User: The target is a DUF35 domain-containing protein from Micrococcaceae.

Target sequence: MTSTASCTNTGIYRIIPSANGSFPLLPDSPRGSDATPLVRLSSTHLKNDPPTVDLSVALFEVSSPASKDFPGLALGQEATFDGYTIRITSICEGEVRFDLVQQPG

Starting nanobody, numbered sequentially: QVQLQESGGGLVQPGGSLRLSCAASGRIFRKDLSSWFRQAPGKEREFVAVATWGGGSAFYADSVQGRFTVSRDDAKNTVYLQMNSLKPEDTAVYYCAIQQQVSPYDSYTYWGQGTQVTVSS

Modelled complex:
């Protein structure tokens, strides 16, 4: 069973499973914070119809750690956190890709 | 080049504590990511924790949240993983890693050699 329609192999940012130590970094916020947003792949659900991924976006360098979970994102769906919007562009076995479609500033 | 050496692994009873160290050499920047992974026999390596090299908050895998804490000693260029309330399922080889950006969209990861943690009665 494959979900080849969602595995487009397009998208400028690439996340591979955490086993390979990859955490894409989004551009720094211009709002006077040194926060660097990090995207983490929590799970890939290739058997869902449509296939989905669970991502989180985390901000470092704040007085309290801040993050937001985005469960169940399918191809073309967007996640928005703190002025950043990413769009899922590919869900493959072992690799997820996304574009950054909006950023602060 | 970044070089990493883990230490502090060993045999410990369930409920016990252990602190792992990751001594780093080479050029590391404050926004580089330091992270911990583990691999149990017959399983894929899995994410444990990540933080920026320069400090700040860390984020943890659900399975270790509340039990493991990352800290750092700037003077020794070393990061630590404090592991409390250890369980047999925490048995694994633990690796530290440093991720550096090579472009706005991509990164390179340096790995240590690993240190064995065994949680057993």
């Amino acid at each position: 069973m494959t979900s080849t329609a969602s595995c487009t192999n397009t998208g400028i940012y690439r996340i591979i499973p955490s086993a390979n130590g990859s955490f894409p970094l989004l551009p720094d916020s211009p709002r006077g914070s040194d926060a660097t947003p990090l995207v983490r792949l929590s799970s890939t659900h290739l058997k869902n119809d449509p296939p989905t991924v669970d991502l989180s976006v985390a901000l470092f360098e704040v007085s309290s750690p801040a993050s937001k979970d985005f469960p169940g994102l399918a191809l073309g769906q967007e996640a928005t956190f703190d002025g950043y919007t990413i769009r899922i562009t590919s869900i493959c076995e072992g690799e997820v890709r996304f574009d950054l479609v909006q950023q602060p500033g | 080049q970044v070089q990493l050496q883990e230490s502090g692994g060993g045999l410990v009873q369930p409920g016990g504590s252990l602190r792992l160290s990751c001594a780093a050499s080479g050029r590391i920047f404050r926004k580089d990511l330091s992270s911990w992974f583990r691999q149990a026999p017959g399983k894929e390596r899995e994410f444990v924790a990540v933080a920026t090299w320069g400090g700040g908050s860390a984020f943890y895998a659900d399975s270790v949240q509340g039990r493991f804490t990352v800290s750092r000693d700037d003077a020794k260029n070393t990061v630590y993983l404090q592991m409390n309330s250890l369980k047999p399922e925490d048995t694994a080889v633990y690796y530290c890693a440093i991720q550096q950006q090579v472009s706005p969209y991509d990164s390179y990861t340096y790995w240590g050699q690993g240190t064995q943690v065994t949680v057993s009665s």

Reply: All structures and binding effects discussed here come from computer modelling, not measurement.

User: What happens with phenylalanine in place of the nanobody's Ala51, histidine in place of Gln99 and tryptophan in place of Gln101?

Reply: Predicted affinity is much lower. In the parent's CDR3, Gln99 hydrogen-bonds to the backbone of target Phe23 and Gln101 rests against target Leu25. Larger rings may crowd this patch, but the mutant has no reliable pose to check.

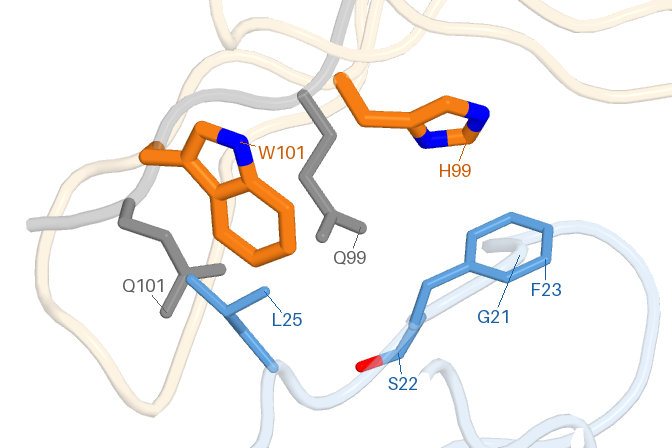
Histidine 99 and tryptophan 101 near target Phe23 and Leu25, with old side chains gray, new ones orange and target residues blue. Dashes in these pictures mark polar contacts in a single prediction; only those that persist from model to model count as bonds in the text.

User: And leucine in place of Ser57, glutamate in place of Gln99 and arginine in place of Gln101?

Reply: This is predicted to impair binding severely, leaving the pose uncertain. The parent's Ser57, in CDR2, touches target Pro65. Glutamate at 99 lacks glutamine's hydrogen-bond donor, a possible cost beside the target's backbone.

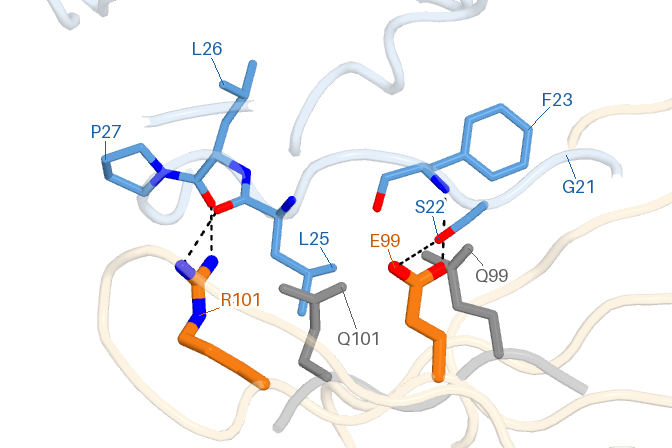
Glutamate 99 and arginine 101 near target Phe23, Leu25 and Leu26.

User: What about glycine in place of Lys31, threonine in place of Val50 and leucine in place of Gln101?

Reply: Expect a sharp reduction in affinity. No dependable complex emerges. The parent's Val50 lies against target Phe23 and Leu38, a greasy surface that may suit threonine's hydroxyl poorly, while Lys31 only grazes target Leu25.

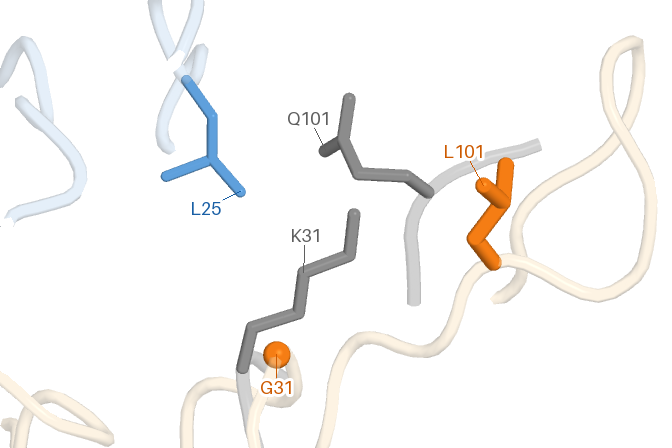
Leucine 101 and glycine 31, overlaid on the parent's pose, with target Leu25.

User: Suppose we put serine in place of Arg30, arginine in place of Gln101 and leucine in place of Tyr105?

Reply: Predicted affinity is higher, and this mutant becomes the parent. Arg101 keeps the contact with target Leu25 and adds hydrogen bonds to the backbone of Leu25 and Leu26, a plausible source of the gain. Leu105 meets target Ile12 and Tyr13 as tyrosine did, and position 30 has no steady contact either way.

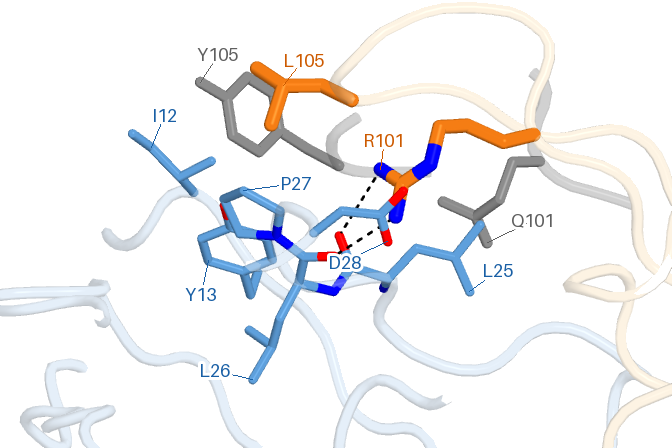
Leucine 105 and arginine 101 near target Ile12, Tyr13, Leu25 and Leu26.

User: How about aspartate in place of Lys31, asparagine in place of Val50 and tryptophan in place of Gln99?

Reply: Binding is predicted to be badly impaired, with no trustworthy pose. In this parent, Lys31 of CDR1 forms a salt bridge with target Asp28, which aspartate would probably repel. The other substitutions alter both the hydrophobic and backbone contacts at target Phe23.

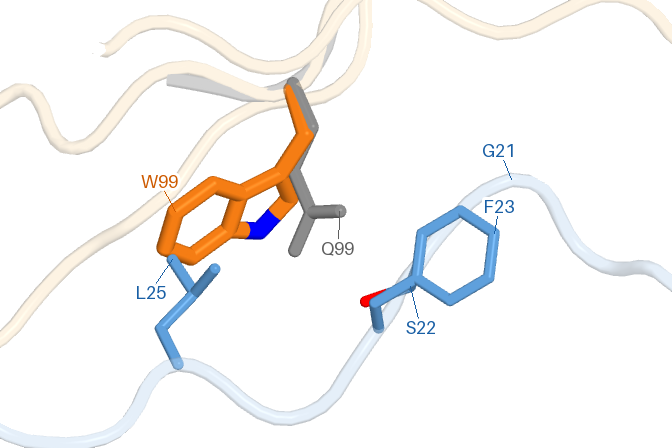
Tryptophan 99, overlaid on the parent's pose, near target Ser22, Phe23 and Leu25.

User: What of glycine in place of Val50, isoleucine in place of Gly56 and isoleucine in place of Ser57?

Reply: These are expected to reduce affinity greatly. The pose is unresolved, but glycine removes the side chain covering target Phe23 and Leu38. Positions 56 and 57 contribute little contact in the parent, though branched residues could strain their loop.

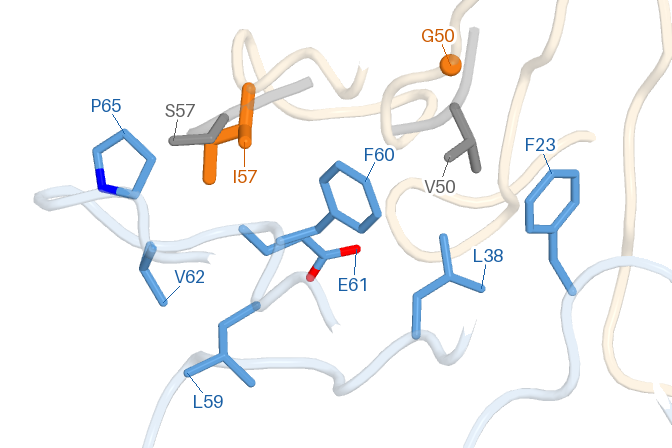
Isoleucine 57 and glycine 50 near target Phe23, Leu38 and Phe60.

User: And asparagine in place of Gly56 with glycine in place of Ser103?

Reply: The pair is predicted to improve binding and is carried forward. The contacts don't explain why: neither position steadily touches the target before or after, and Arg101 loses its hydrogen bond to target Leu25.

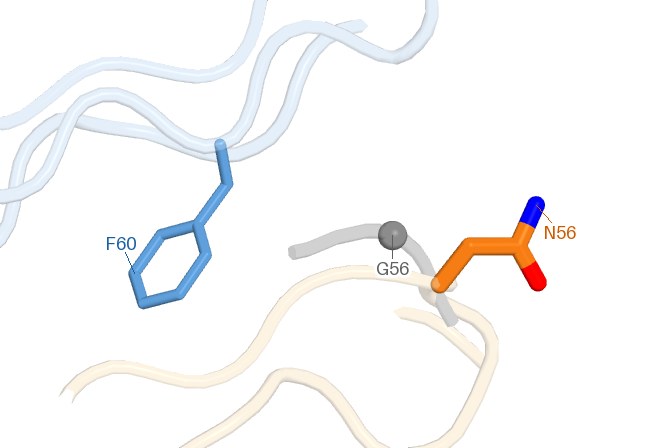
Asparagine 56 shown with target Phe60.

User: What does valine in place of Thr52 do, together with phenylalanine in place of Asp106?

Reply: Predicted affinity is far lower. Position 52 still meets target Phe60, and 106 still only brushes target Leu25. The visible loss is elsewhere: the nanobody's Thr109 gives up its contact and backbone hydrogen bond with target Gly21, perhaps because CDR3 shifts.

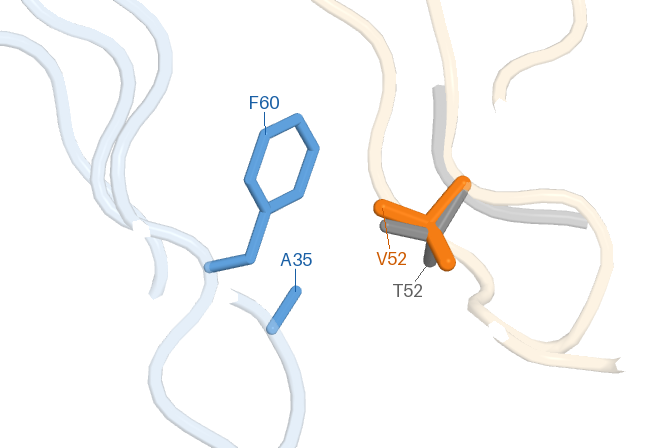
Valine 52 near target Ala35 and Phe60.

User: How about isoleucine in place of Leu33, alanine in place of Gln99 and valine in place of Ser107?

Reply: A large drop in affinity is expected, and the binding geometry is unclear. Alanine's side chain cannot hydrogen-bond to target Phe23 as Gln99 does, and isoleucine may fit that residue differently from Leu33. The parent's Ser107 hardly reaches target Leu25.

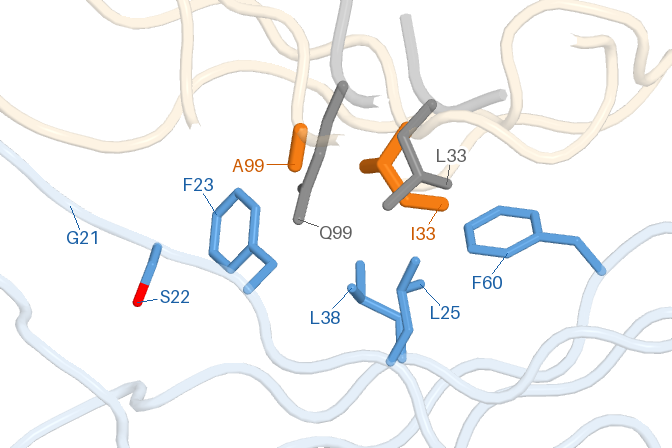
Isoleucine 33 and alanine 99 near target Ser22, Phe23 and Leu25.

User: What about tryptophan in place of Thr52 and arginine in place of Ser57?

Reply: This is expected to enhance affinity, making it the new parent. Where threonine touched only target Phe60, Trp52 spans Asp34, Thr36, Leu38 and Phe60 and hydrogen-bonds to the Thr36 backbone. Position 57 trades target Pro65 for Phe60. The broad indole ring plausibly outweighs the loss of Arg101's hydrogen bond to target Leu26, though neither substitution is tested alone.

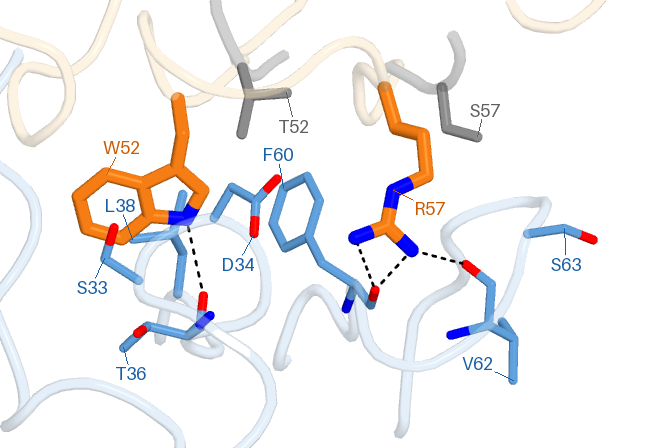
Tryptophan 52 and arginine 57 near target Asp34, Thr36, Leu38 and Phe60.

User: And isoleucine in place of Leu105 with lysine in place of Thr109?

Reply: They are predicted to impair binding heavily. Ile105 still meets target Ile12 and Tyr13. Lys109 keeps threonine's backbone hydrogen bond to target Gly21 but loses the snug fit there and the bond to Ser22. Framework Phe37 and Trp111 also lose contacts, suggesting this stretch favors a compact side chain at 109.

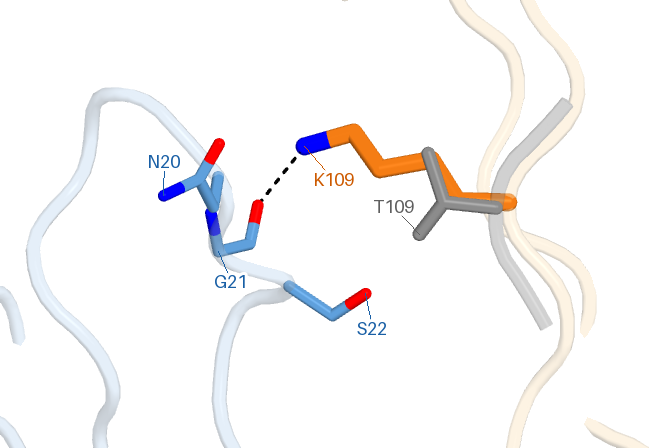
Lysine 109 beside target Asn20, Gly21 and Ser22.

User: What happens with histidine in place of Lys31 and arginine in place of Leu33?

Reply: Predicted affinity is much lower. His31 loses the salt bridge to target Asp28. Arg33 swaps hydrophobic contact with target Phe23 and Leu38 for backbone hydrogen bonds to Phe23 and Pro24, apparently a poor trade. Trp52 also loses its hydrogen bond, and the nanobody's Arg57 nears the like-charged target Arg31.

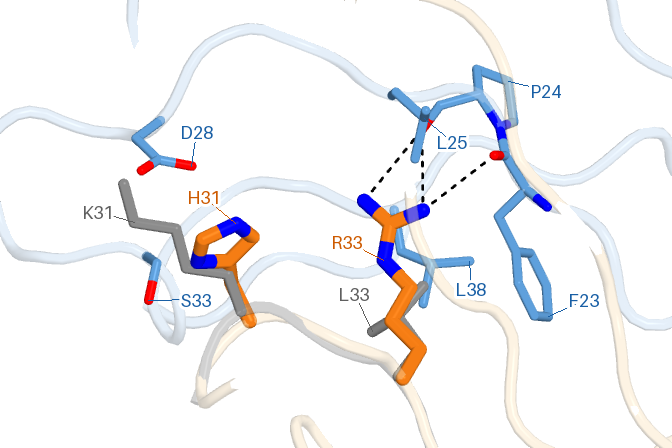
Arginine 33 and histidine 31 near target Phe23, Pro24, Asp28 and Leu38.

User: Suppose we use proline in place of Ala58, methionine in place of Phe59 and aspartate in place of Ser107?

Reply: The expected affinity falls steeply, and the nanobody cannot be placed reliably. The parent's Phe59 covers target Ala58, Phe60 and Ser67. Flexible methionine may replace that flat ring poorly, and proline could distort the adjoining backbone.

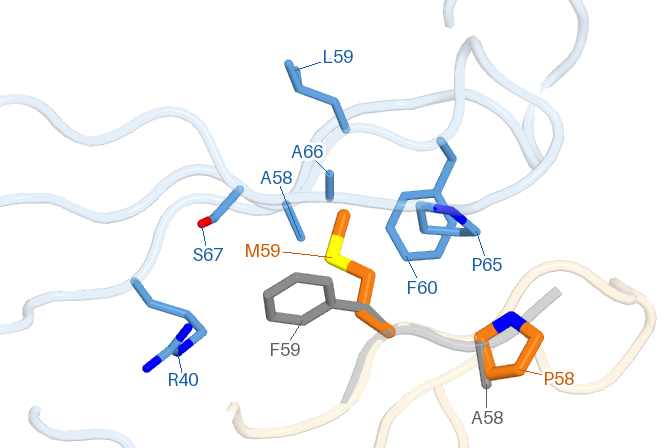
Methionine 59 and proline 58, overlaid on the parent's pose, near target Ala58, Phe60 and Ser67.

User: How about lysine in place of Gln99 and valine in place of Ser107?

Reply: Binding is predicted to be greatly impaired. Lys99 keeps the backbone hydrogen bond to target Phe23 and adds one to Asn20, and both new residues touch target Leu25. However, position 99 leaves target Ser22, Thr109 leaves Gly21, and Phe37 leaves Ser18. The new contacts seem to come at their neighbors' expense.

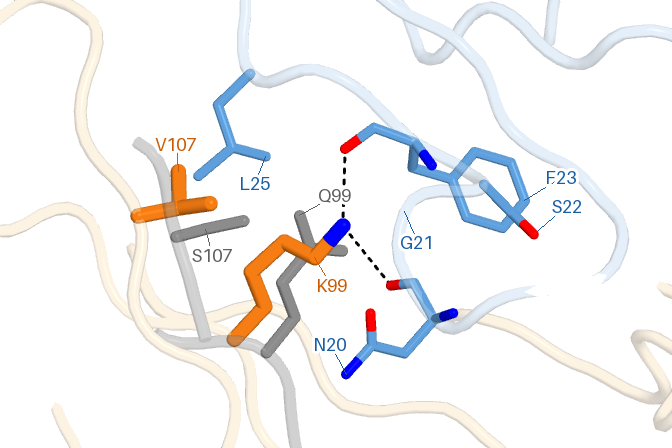
Lysine 99 and valine 107 near target Asn20, Phe23 and Leu25.

User: What of lysine in place of Trp52, methionine in place of Arg57 and serine in place of Arg101?

Reply: These are expected to reduce affinity sharply. Lys52 replaces tryptophan's broad contact with a backbone hydrogen bond to target Ser33, and short Ser101 scarcely reaches target Leu25. Met57 touches target Phe60 and Pro65, apparently too little to compensate.

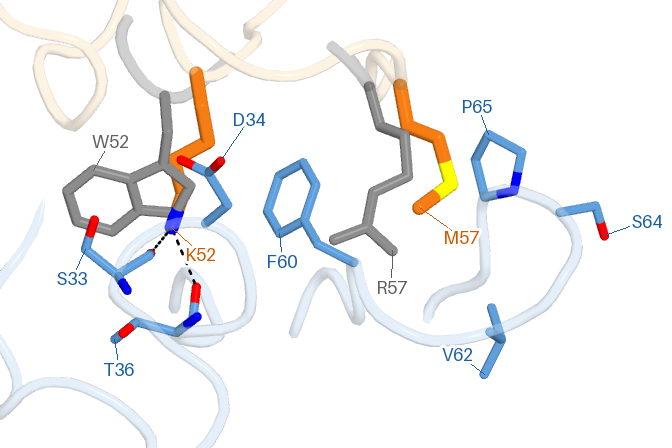
Methionine 57 and lysine 52 near target Ser33, Phe60 and Pro65.

User: And serine in place of Trp52 with threonine in place of Arg57?

Reply: Predicted affinity is far lower. Ser52 makes no lasting contact, and Thr57 touches target Pro65 instead of Phe60. Both positions thus let go of Phe60, probably because the small side chains lack reach.

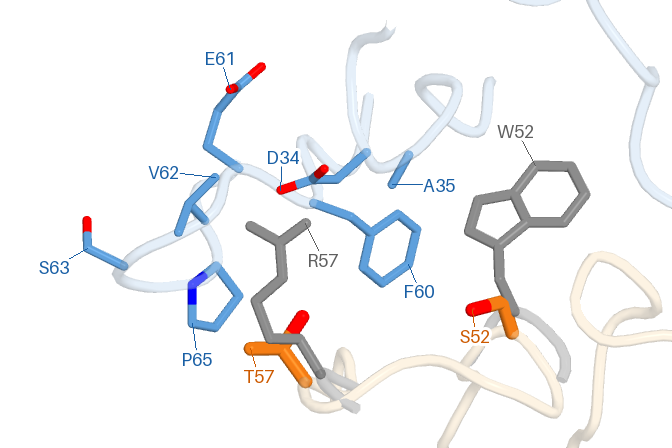
Threonine 57 and serine 52 near target Asp34, Phe60 and Pro65.

User: What about valine in place of Leu33 with serine in place of Trp52?

Reply: This is predicted to impair binding, though less than the previous pair. Val33 preserves the contacts with target Phe23 and Leu38, while Ser52 offers only a hydrogen bond to target Asp34. Losing the ring is the likelier cost, and retaining Arg57 may soften it.

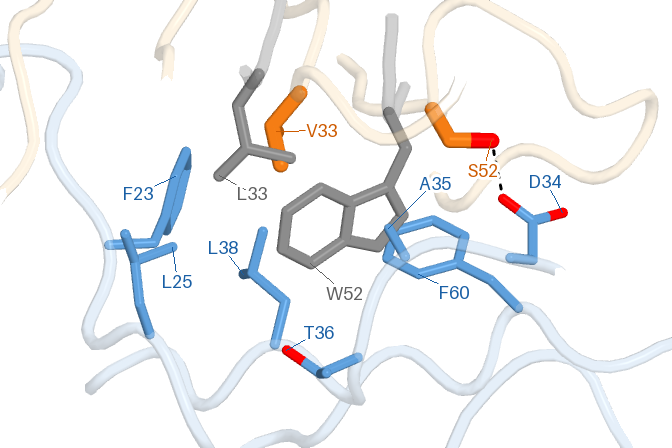
Serine 52 and valine 33 near target Phe23, Asp34 and Leu38.

User: And tyrosine in place of Gly54 with tryptophan in place of Arg101?

Reply: Predicted affinity is lower. Tyr54 finds no steady partner where glycine skimmed target Asp34, and Trp101 lies against target Leu25 as arginine did. These small contact changes don't clearly explain the decline.

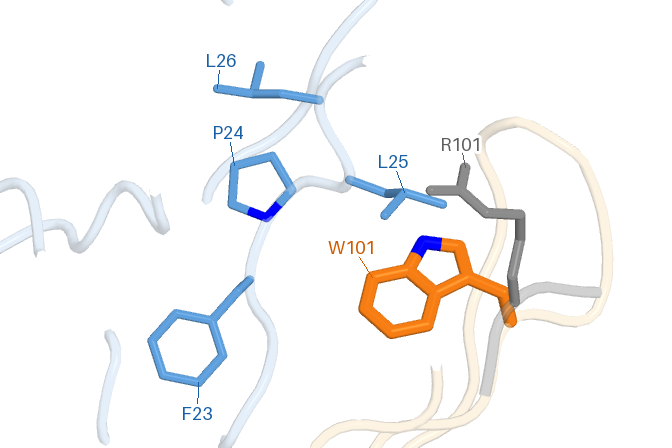
Tryptophan 101 near target Phe23, Pro24, Leu25 and Leu26.

User: Which design is best overall?

Reply: The parent carrying Ser30, Trp52, Asn56, Arg57, Arg101, Gly103 and Leu105. Its predicted affinity is much higher than the starting nanobody's, and its interface is modelled with confidence.

Its sequence: QVQLQESGGGLVQPGGSLRLSCAASGRIFSKDLSSWFRQAPGKEREFVAVAWWGGNRAFYADSVQGRFTVSRDDAKNTVYLQMNSLKPEDTAVYYCAIQQRVGPLDSYTYWGQGTQVTVSS

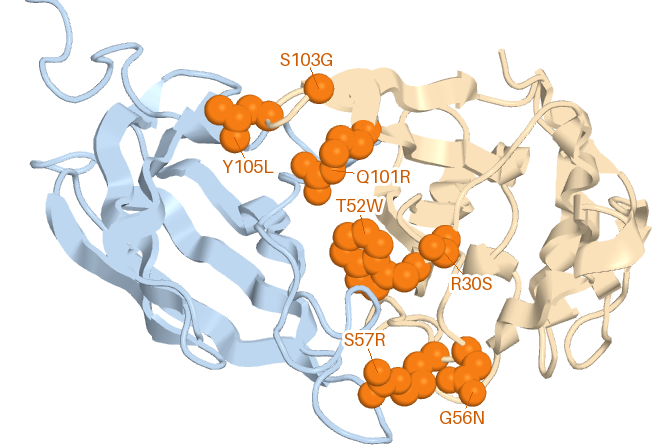
The final complex, with the target pale blue, the nanobody pale orange and side chains that differ from the start as orange spheres.

User: What does this target want from a binder?

Reply: The predictions favor hydrophobic cover over target Phe23 and Leu38, supplied by the nanobody's Leu33, Phe47 and Val50. Around target Phe60, they favor a large aromatic at 52, supported by Arg57 and Phe59. Along the target's stretch from Ser18 to Phe23, Gln99 and compact Thr109 provide backbone hydrogen bonds, flanked by framework Phe37, Arg45 and Trp111. Lys31 supplies a positive charge for target Asp28, the long Arg101 reaches Leu25, and nonpolar Leu105 meets Ile12 and Tyr13.

Since substitutions always come in groups, each preference is an inference. The predictions argue against replacing Gln99, putting polar residues or glycine at 50, placing a charge at 33, removing the charge at 31, lengthening 109, or giving up the rings at 52 and 59.